The nanobody covered a mostly helical surface of a UPF0033 domain-containing protein from Pseudomonadota, where one stretch mixed leucines with arginines and another carried acidic side chains.

Target sequence: MAEHQLDLRGLKCPLPALRTRRALSSLAAGEVIVVDCTDPMAAIDIPHLIRETGDILAATARDGEVTRFRIRKA

Starting nanobody: EVQLVESGGGVVQPGGSLRLSCAASGFTFSKLPMYWYRQAAGIERELIATIYSSGGTRYVDSVKGRFTISRDNSENTMYLQMNSLRAEDTGLYYCARILGEYSDHLYWGQGTLVTVSS

Co-folded model of the target and the binder:
Amino acid sequence: MAEHQLDLRGLKCPLPALRTRRALSSLAAGEVIVVDCTDPMAAIDIPHLIRETGDILAATARDGEVTRFRIRKA
Amino acid sequence: EVQLVESGGGVVQPGGSLRLSCAASGFTFSKLPMYWYRQAAGIERELIATIYSSGGTRYVDSVKGRFTISRDNSENTMYLQMNSLRAEDTGLYYCARILGEYSDHLYWGQGTLVTVSS
């Protein structure tokens, strides 16, 4: 089962959250998407997005400017 | 029909305060985030504040500590309290939201003009 990837580096909020919402709409329950962001505000927006959609934020990691979110569709 | 109508803009001296309102109709207000943007002459619209369905808020650094976003779900109205206004805050202020839970398109109001004159 392949994980989906979504590269949102360089985008400013709210775009990372909006694009992540759209990507989640096409996933079946249990599927995973990994989202990369560089806007510091995405570390705030993405957790709120996931709370609003009811999906699962399985992991968050930071590497320099890049924040990577691992999200599982509920 | 979905509508967003901003009001409360005006002319104010530096250091003054204004409270903007965004009246919303035609959708379920309480489940989705709402945003305030501003646009100064010659500049792209800038996101300045977000309020989430949980009530959590986020601000850009240039307005943090001076502006407060809030919402009243029973009145389908969002507010922006602007304090300690500066000349650089002059611009057209818009409220915005997405139309559905998984939408990636913003729906905009018409804007309300704020002028901070020195």
């Amino acid at each position: 089962m392949a994980e989906h990837q979504l590269d949102l580096r360089g985008l400013k909020c709210p775009l990372p959250a909006l694009r992540t919402r759209r990507a989640l709409s096409s996933l079946a329950a249990g599927e995973v998407i990994v989202v990369d962001c560089t806007d510091p505000m995405a570390a705030i927006d993405i957790p709120h997005l996931i709370r609003e959609t009811g999906d699962i934020l399985a992991a968050t990691a930071r590497d320099g400017e890049v924040t990577r979110f691992r999200i599982r569709k509920a | 029909e979905v509508q967003l109508v901003e009001s409360g803009g005006g002319v104010v001296q530096p250091g003054g305060s204004l409270r903007l309102s965004c009246a919303a109709s035609g959708f379920t207000f309480s489940k989705l985030p709402m945003y305030w943007y501003r646009q100064a002459a010659g500049i792209e619209r800038e996101l300045i504040a977000t309020i989430y369905s949980s009530g959590g808020t986020r601000y850009v650094d240039s307005v943090k500590g001076r502006f407060t976003i809030s919402r009243d779900n029973s009145e389908n109205t969002m507010y922006l309290q602007m304090n300690s206004l500066r000349a650089e805050d002059t611009g057209l202020y818009y409220c915005a939201r997405i139309l559905g839970e998984y939408s990636d398109h913003l729906y905009w109001g018409q804007g309300t003009l704020v002028t901070v004159s020195s």

Numbering ran sequentially along each chain, without an antibody scheme. In the starting nanobody, CDR2 residues Y52, S53 and R58 met target M41, I44, D45, H48 and E52, while CDR3 lay around target L18, R21 and R22. Y35 in CDR1 and L47 in the framework rested on target P14.

Each candidate was built on the baseline, the best design up to that point. All structures and changes in binding were predicted, and none was measured.

## Candidate 1

Four nanobody substitutions came first: K to E at position 31, S to R at 53, R to K at 58 and D to T at 104. Predicted affinity rose, making this the baseline.

K58 stayed against target M41 and I44 and added a salt bridge to D45. T104 gave up the aspartate's salt bridge to target R22, but packed against R19 as well as L18 and R22. R53 kept a backbone hydrogen bond to target E52 while losing serine's other one, and position 31 made no lasting contact either way. Target P14 exchanged contact with nanobody L47 for L106. The new salt bridge may have helped, but no substitution was isolated.

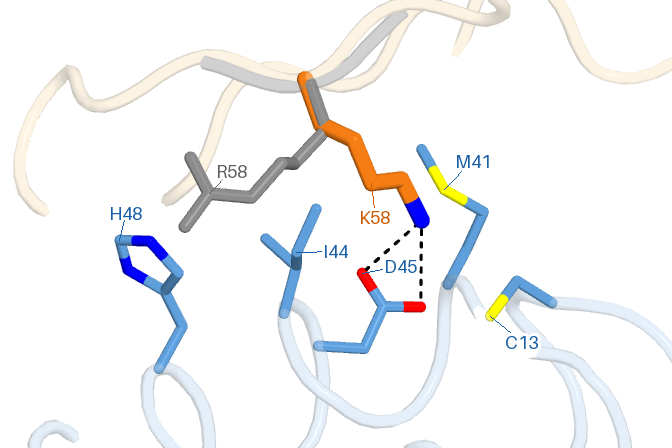
R to K at position 58 near target M41, I44 and D45, with the old side chain gray, the new one orange and target residues blue. Throughout, dashed lines are the polar contacts of just the one model drawn; the text counts only contacts that most of the models share.

## Candidate 2

With E to Y at position 101 and H to E at 105, predicted binding improved, and both were carried forward.

E101 had formed a salt bridge with target R21, whereas Y101 packed against it. An aromatic ring can lie along an arginine, which may have been worth more than an exposed charge pair. Position 105 had no stable contact before or after, and T104 gained a hydrogen bond to target R22.

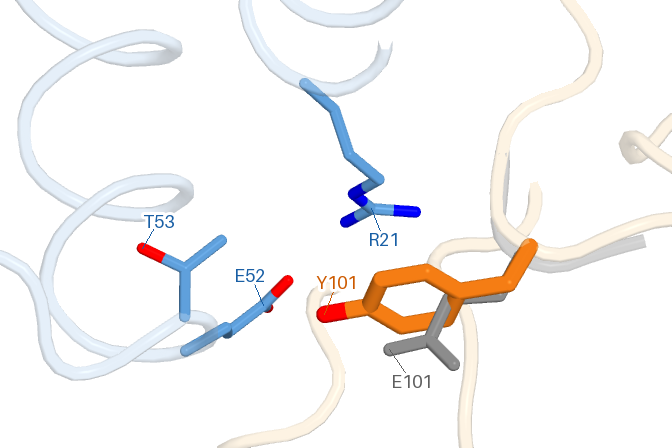
E to Y at position 101, with target R21, E52 and T53.

## Candidate 3

Y to L at position 35 with T to A at 104 scored far below the baseline. Y35 had covered target P14, a typical pairing of aromatic ring and proline, and T104 had hydrogen-bonded to target R22. Losing the ring or the threonine hydroxyl could have mattered, but the candidate could not be placed reliably.

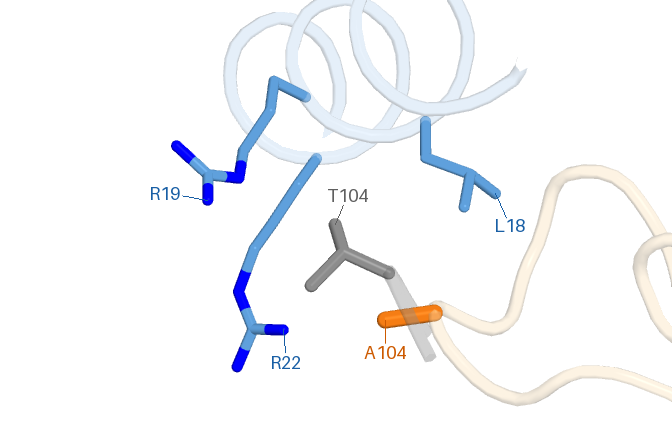
T to A at position 104, with target L18, R19 and R22.

## Candidate 4

Y to W at position 35 and T to Y at 104 were together predicted to be very harmful. No dependable binding mode emerged. The larger side chains may have crowded target P14 or the helix bearing L18 and R22. Since smaller ones also fared badly, at least one site probably needed a particular shape.

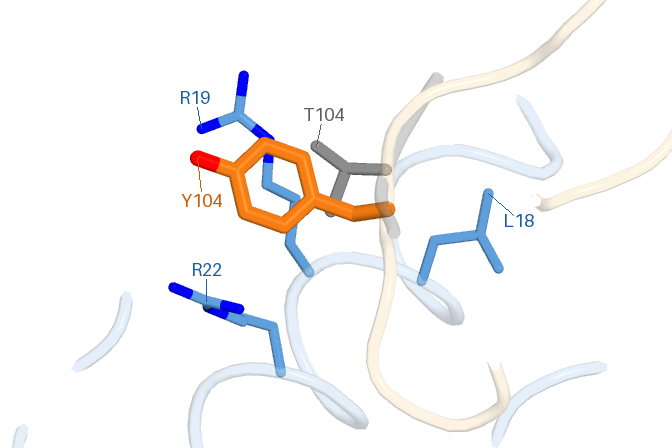
T to Y at position 104, beside target L18, R19 and R22.

## Candidate 5

This candidate combined Y to L at position 52, S to N at 54, K to R at 58 and T to E at 104. Predicted affinity fell sharply. Y52 had lain against target I44, D45 and H48, with a hydrogen bond to D45 that leucine's side chain could not supply. That was a plausible cost, although the new contacts remained uncertain.

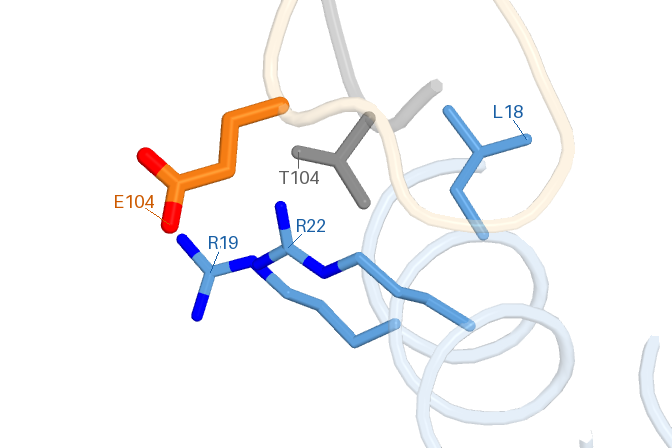
T to E at position 104, overlaid on the earlier pose with target L18, R19 and R22.

## Candidate 6

After I to A at position 98 and L to K at 99, predicted affinity increased, and this became the baseline. I98 had packed against target L18, which A98 only grazed. Neither residue at 99 held a steady contact, so the contacts did not explain the gain.

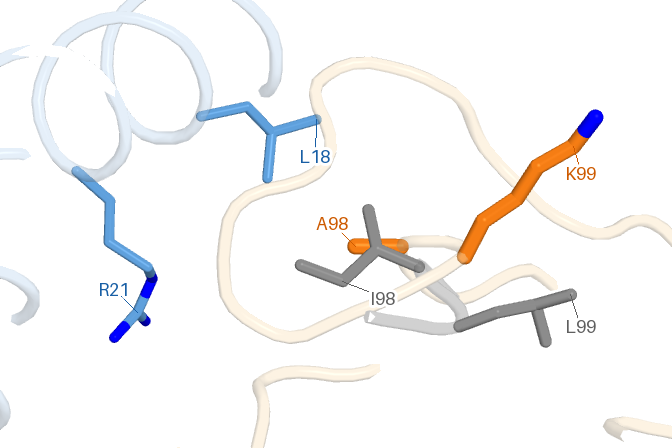
I to A at position 98 and L to K at 99, with target L18 and R21.

## Candidate 7

The substitutions were K to R at position 58, Y to D at 101, Y to F at 102 and T to D at 104. Predicted binding was greatly reduced. The three original CDR3 residues had gripped target R21, R22 and S25. Aspartates might have seemed suited to those arginines, yet no convincing complex resulted.

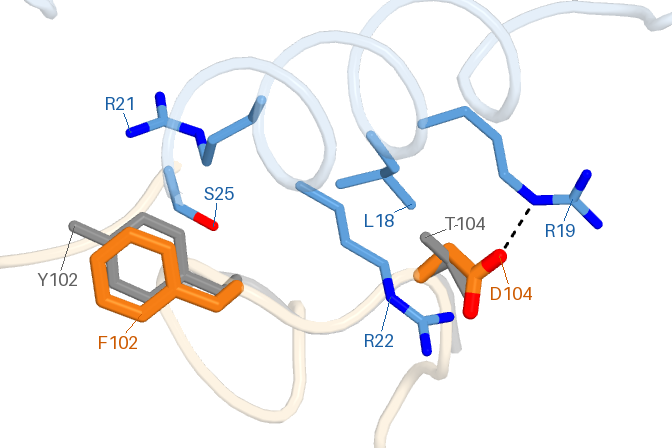
T to D at position 104 and Y to F at 102, near target R19, R21, R22 and S25.

## Candidate 8

R to Q at position 53 with Y to E at 101 scored well below the baseline. Q53 preserved the backbone hydrogen bond and packing with target E52. E101 merely brushed target R21, where tyrosine had packed and hydrogen-bonded. That loss seemed the likelier cause, despite new packing between Y102 and target R22.

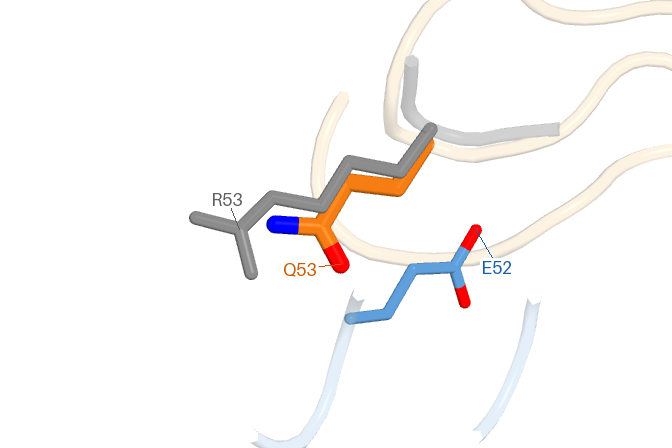
R to Q at position 53, with target E52.

## Candidate 9

With Y to Q at position 52 and Y to K at 102, predicted affinity decreased steeply. One ring was removed from beside target D45 and H48, another from target R21 and S25. Lysine may also have been repelled by the arginines, though the geometry was too uncertain to tell.

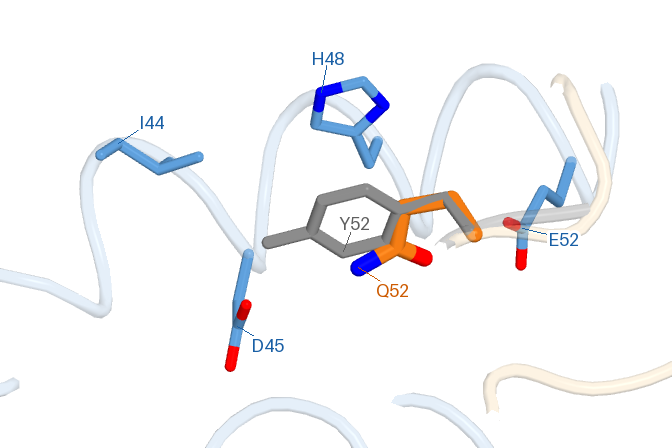
Y to Q at position 52, overlaid on the earlier pose with target I44, D45, H48 and E52.

## Candidate 10

Y to D at position 102 plus T to D at 104 was predicted to be strongly harmful. No trustworthy placement was found. Two short carboxylates presumably could not replace the packing of Y102 on target R21 and S25 and of T104 on target L18, R19 and R22.

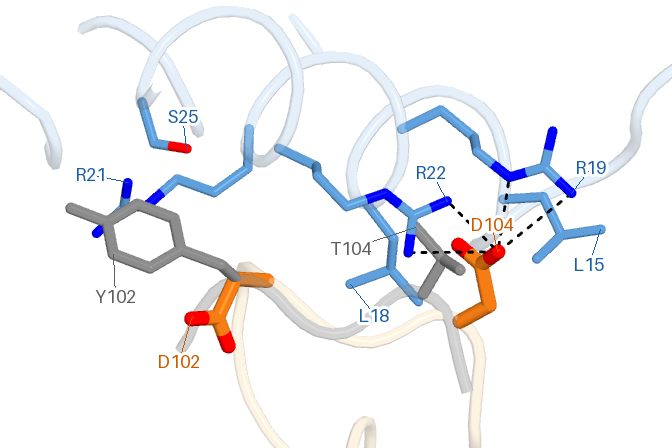
T to D at position 104 and Y to D at 102, near target L18, R19, R21, R22 and S25.

## Candidate 11

K to R at position 58 and Y to E at 101 restored two starting residues, and predicted affinity fell far. R58 matched lysine's contacts, including the salt bridge to target D45, and P33 gained packing on target E52. E101 traded tyrosine's packing and hydrogen bonds for a salt bridge with target R21. As in candidate 8, this suggested that the tyrosine mattered.

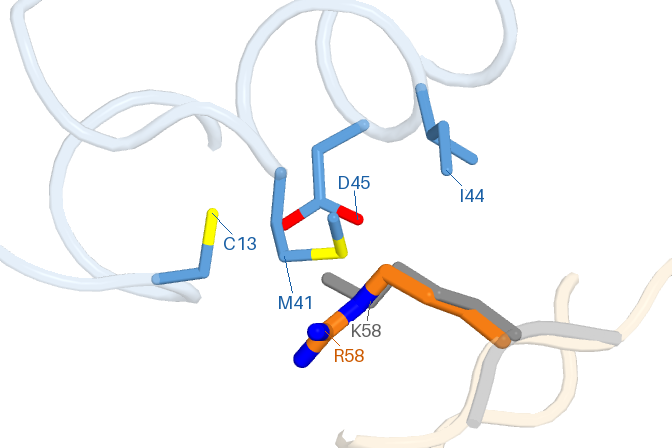
K to R at position 58, with target C13, M41, I44 and D45.

## Candidate 12

P to N at position 33, K to V at 58, Y to Q at 102 and T to E at 104 together scored far below the baseline. Valine could not reproduce lysine's salt bridge to target D45, and glutamine lacked the ring beside target R21 and S25. Without a reliable structure, the cause stayed open.

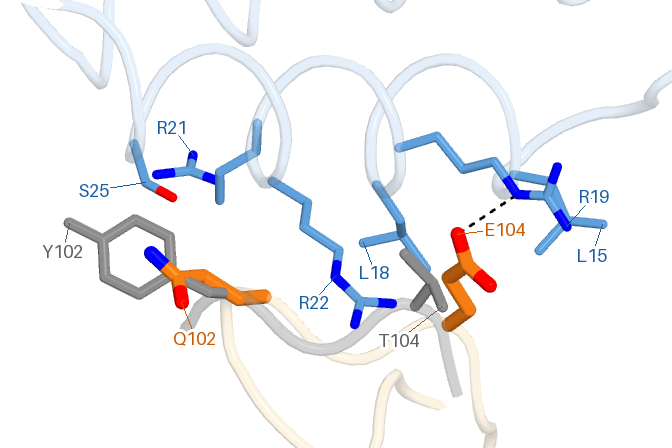
T to E at position 104 and Y to Q at 102, near target R19, R21, R22 and S25.

## Candidate 13

Next came L to D at position 32, Y to I at 35, Y to D at 102 and T to E at 104. Predicted binding was severely reduced, and the binding mode was unresolved. L32 had only skimmed target R21, so losing the tyrosines at target P14 and R21 seemed the greater interface cost.

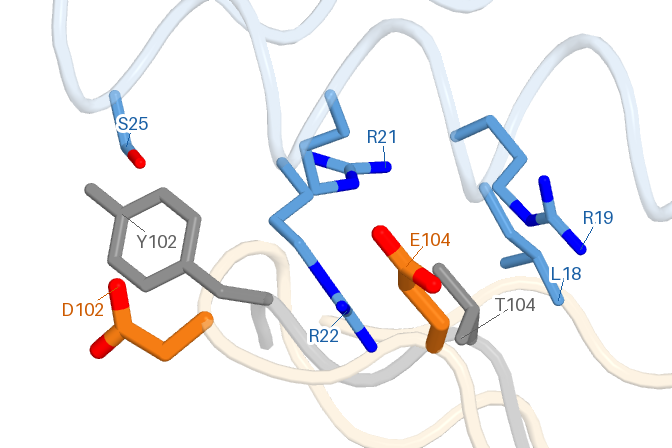
T to E at position 104 and Y to D at 102, overlaid on the earlier pose near target R19, R21, R22 and S25.

## Candidate 14

With K to R at position 58, A to P at 98, Y to E at 101 and T to D at 104, predicted affinity decreased greatly. E101 formed a salt bridge with target R21, D104 did so with target R19 and R22, and P98 packed against target L18. However, packing was lost between position 101 and target R21, position 104 and target L18, and Y52 and target I44. The charge pairs apparently did not compensate.

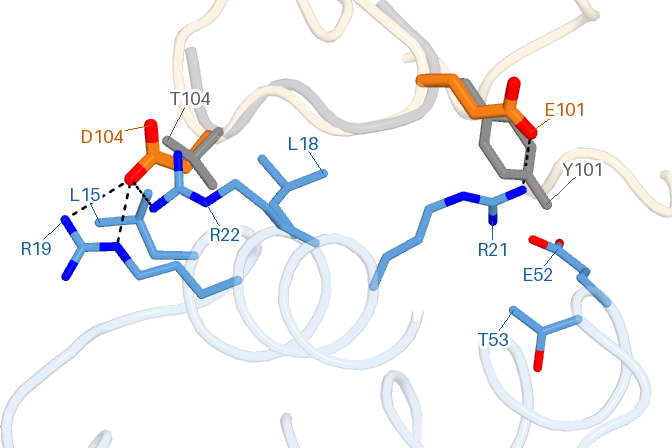
T to D at position 104 and Y to E at 101, near target L18, R19, R21 and R22.

## Candidate 15

K to R at position 58, G to S at 100, Y to E at 101 and T to D at 104 were jointly predicted to be very harmful. Position 100 made no persistent contact with either residue. The acids again paired with the three target arginines while losing packing on R21 and L18. Exposed salt bridges often gain little because water already stabilizes both charges, which may have applied here.

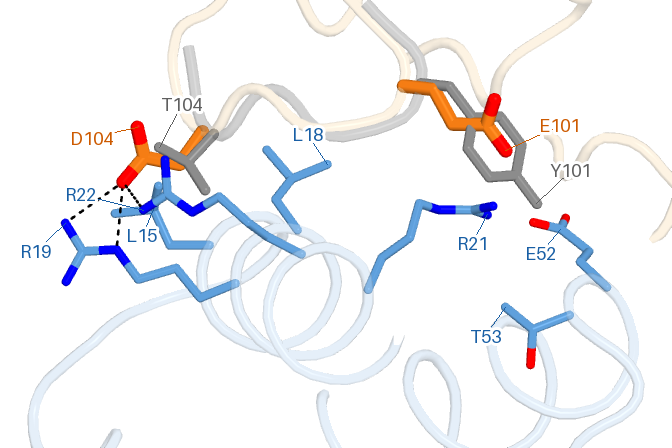
T to D at position 104 and Y to E at 101, beside target L18, R19, R21 and R22.

## Candidate 16

Y to R at position 102 with L to G at 106 scored far below the baseline, and no credible complex emerged. Arginine put positive charge where tyrosine had met target R21 and R22. Glycine removed light contacts with target P14 and L18 and may have loosened the loop.

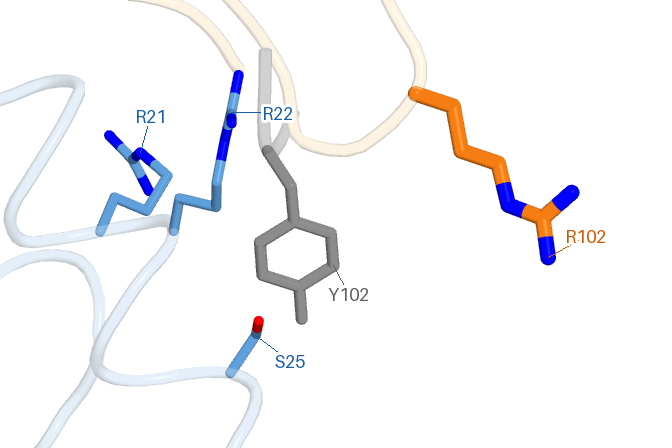
Y to R at position 102, overlaid on the earlier pose with target R21, R22 and S25.

## The resulting design

Candidate 6 was the best overall, carrying E31, R53, K58, A98, K99, Y101, T104 and E105. It scored far above the start, with moderate confidence in its predicted interface.

Final nanobody: EVQLVESGGGVVQPGGSLRLSCAASGFTFSELPMYWYRQAAGIERELIATIYRSGGTKYVDSVKGRFTISRDNSENTMYLQMNSLRAEDTGLYYCARAKGYYSTELYWGQGTLVTVSS

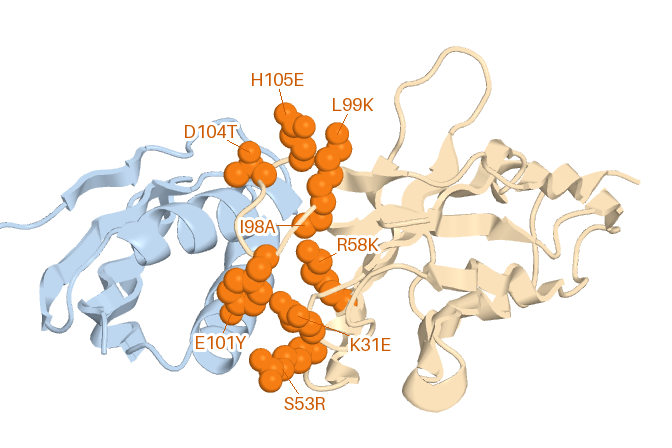
The final complex, with the target pale blue, the nanobody pale orange and side chains differing from the start as orange spheres.

Because substitutions always came in groups, preferences at single positions remained inferences. Along target L18, R19, R21, R22 and S25, the predictions favored neutral CDR3 residues that both packed and hydrogen-bonded: tyrosines at 101 and 102 and threonine at 104. Around target I44 and D45, they favored tyrosine at 52 and a long positive side chain at 58, with lysine retained although arginine could make the same contacts. Position 53 held target E52 through a backbone hydrogen bond with each side chain tried, and tyrosine at 35 suited target P14.

The predictions disfavored every combination that replaced an interface tyrosine or T104, including those that gave up packing to set acidic side chains against the target's arginines.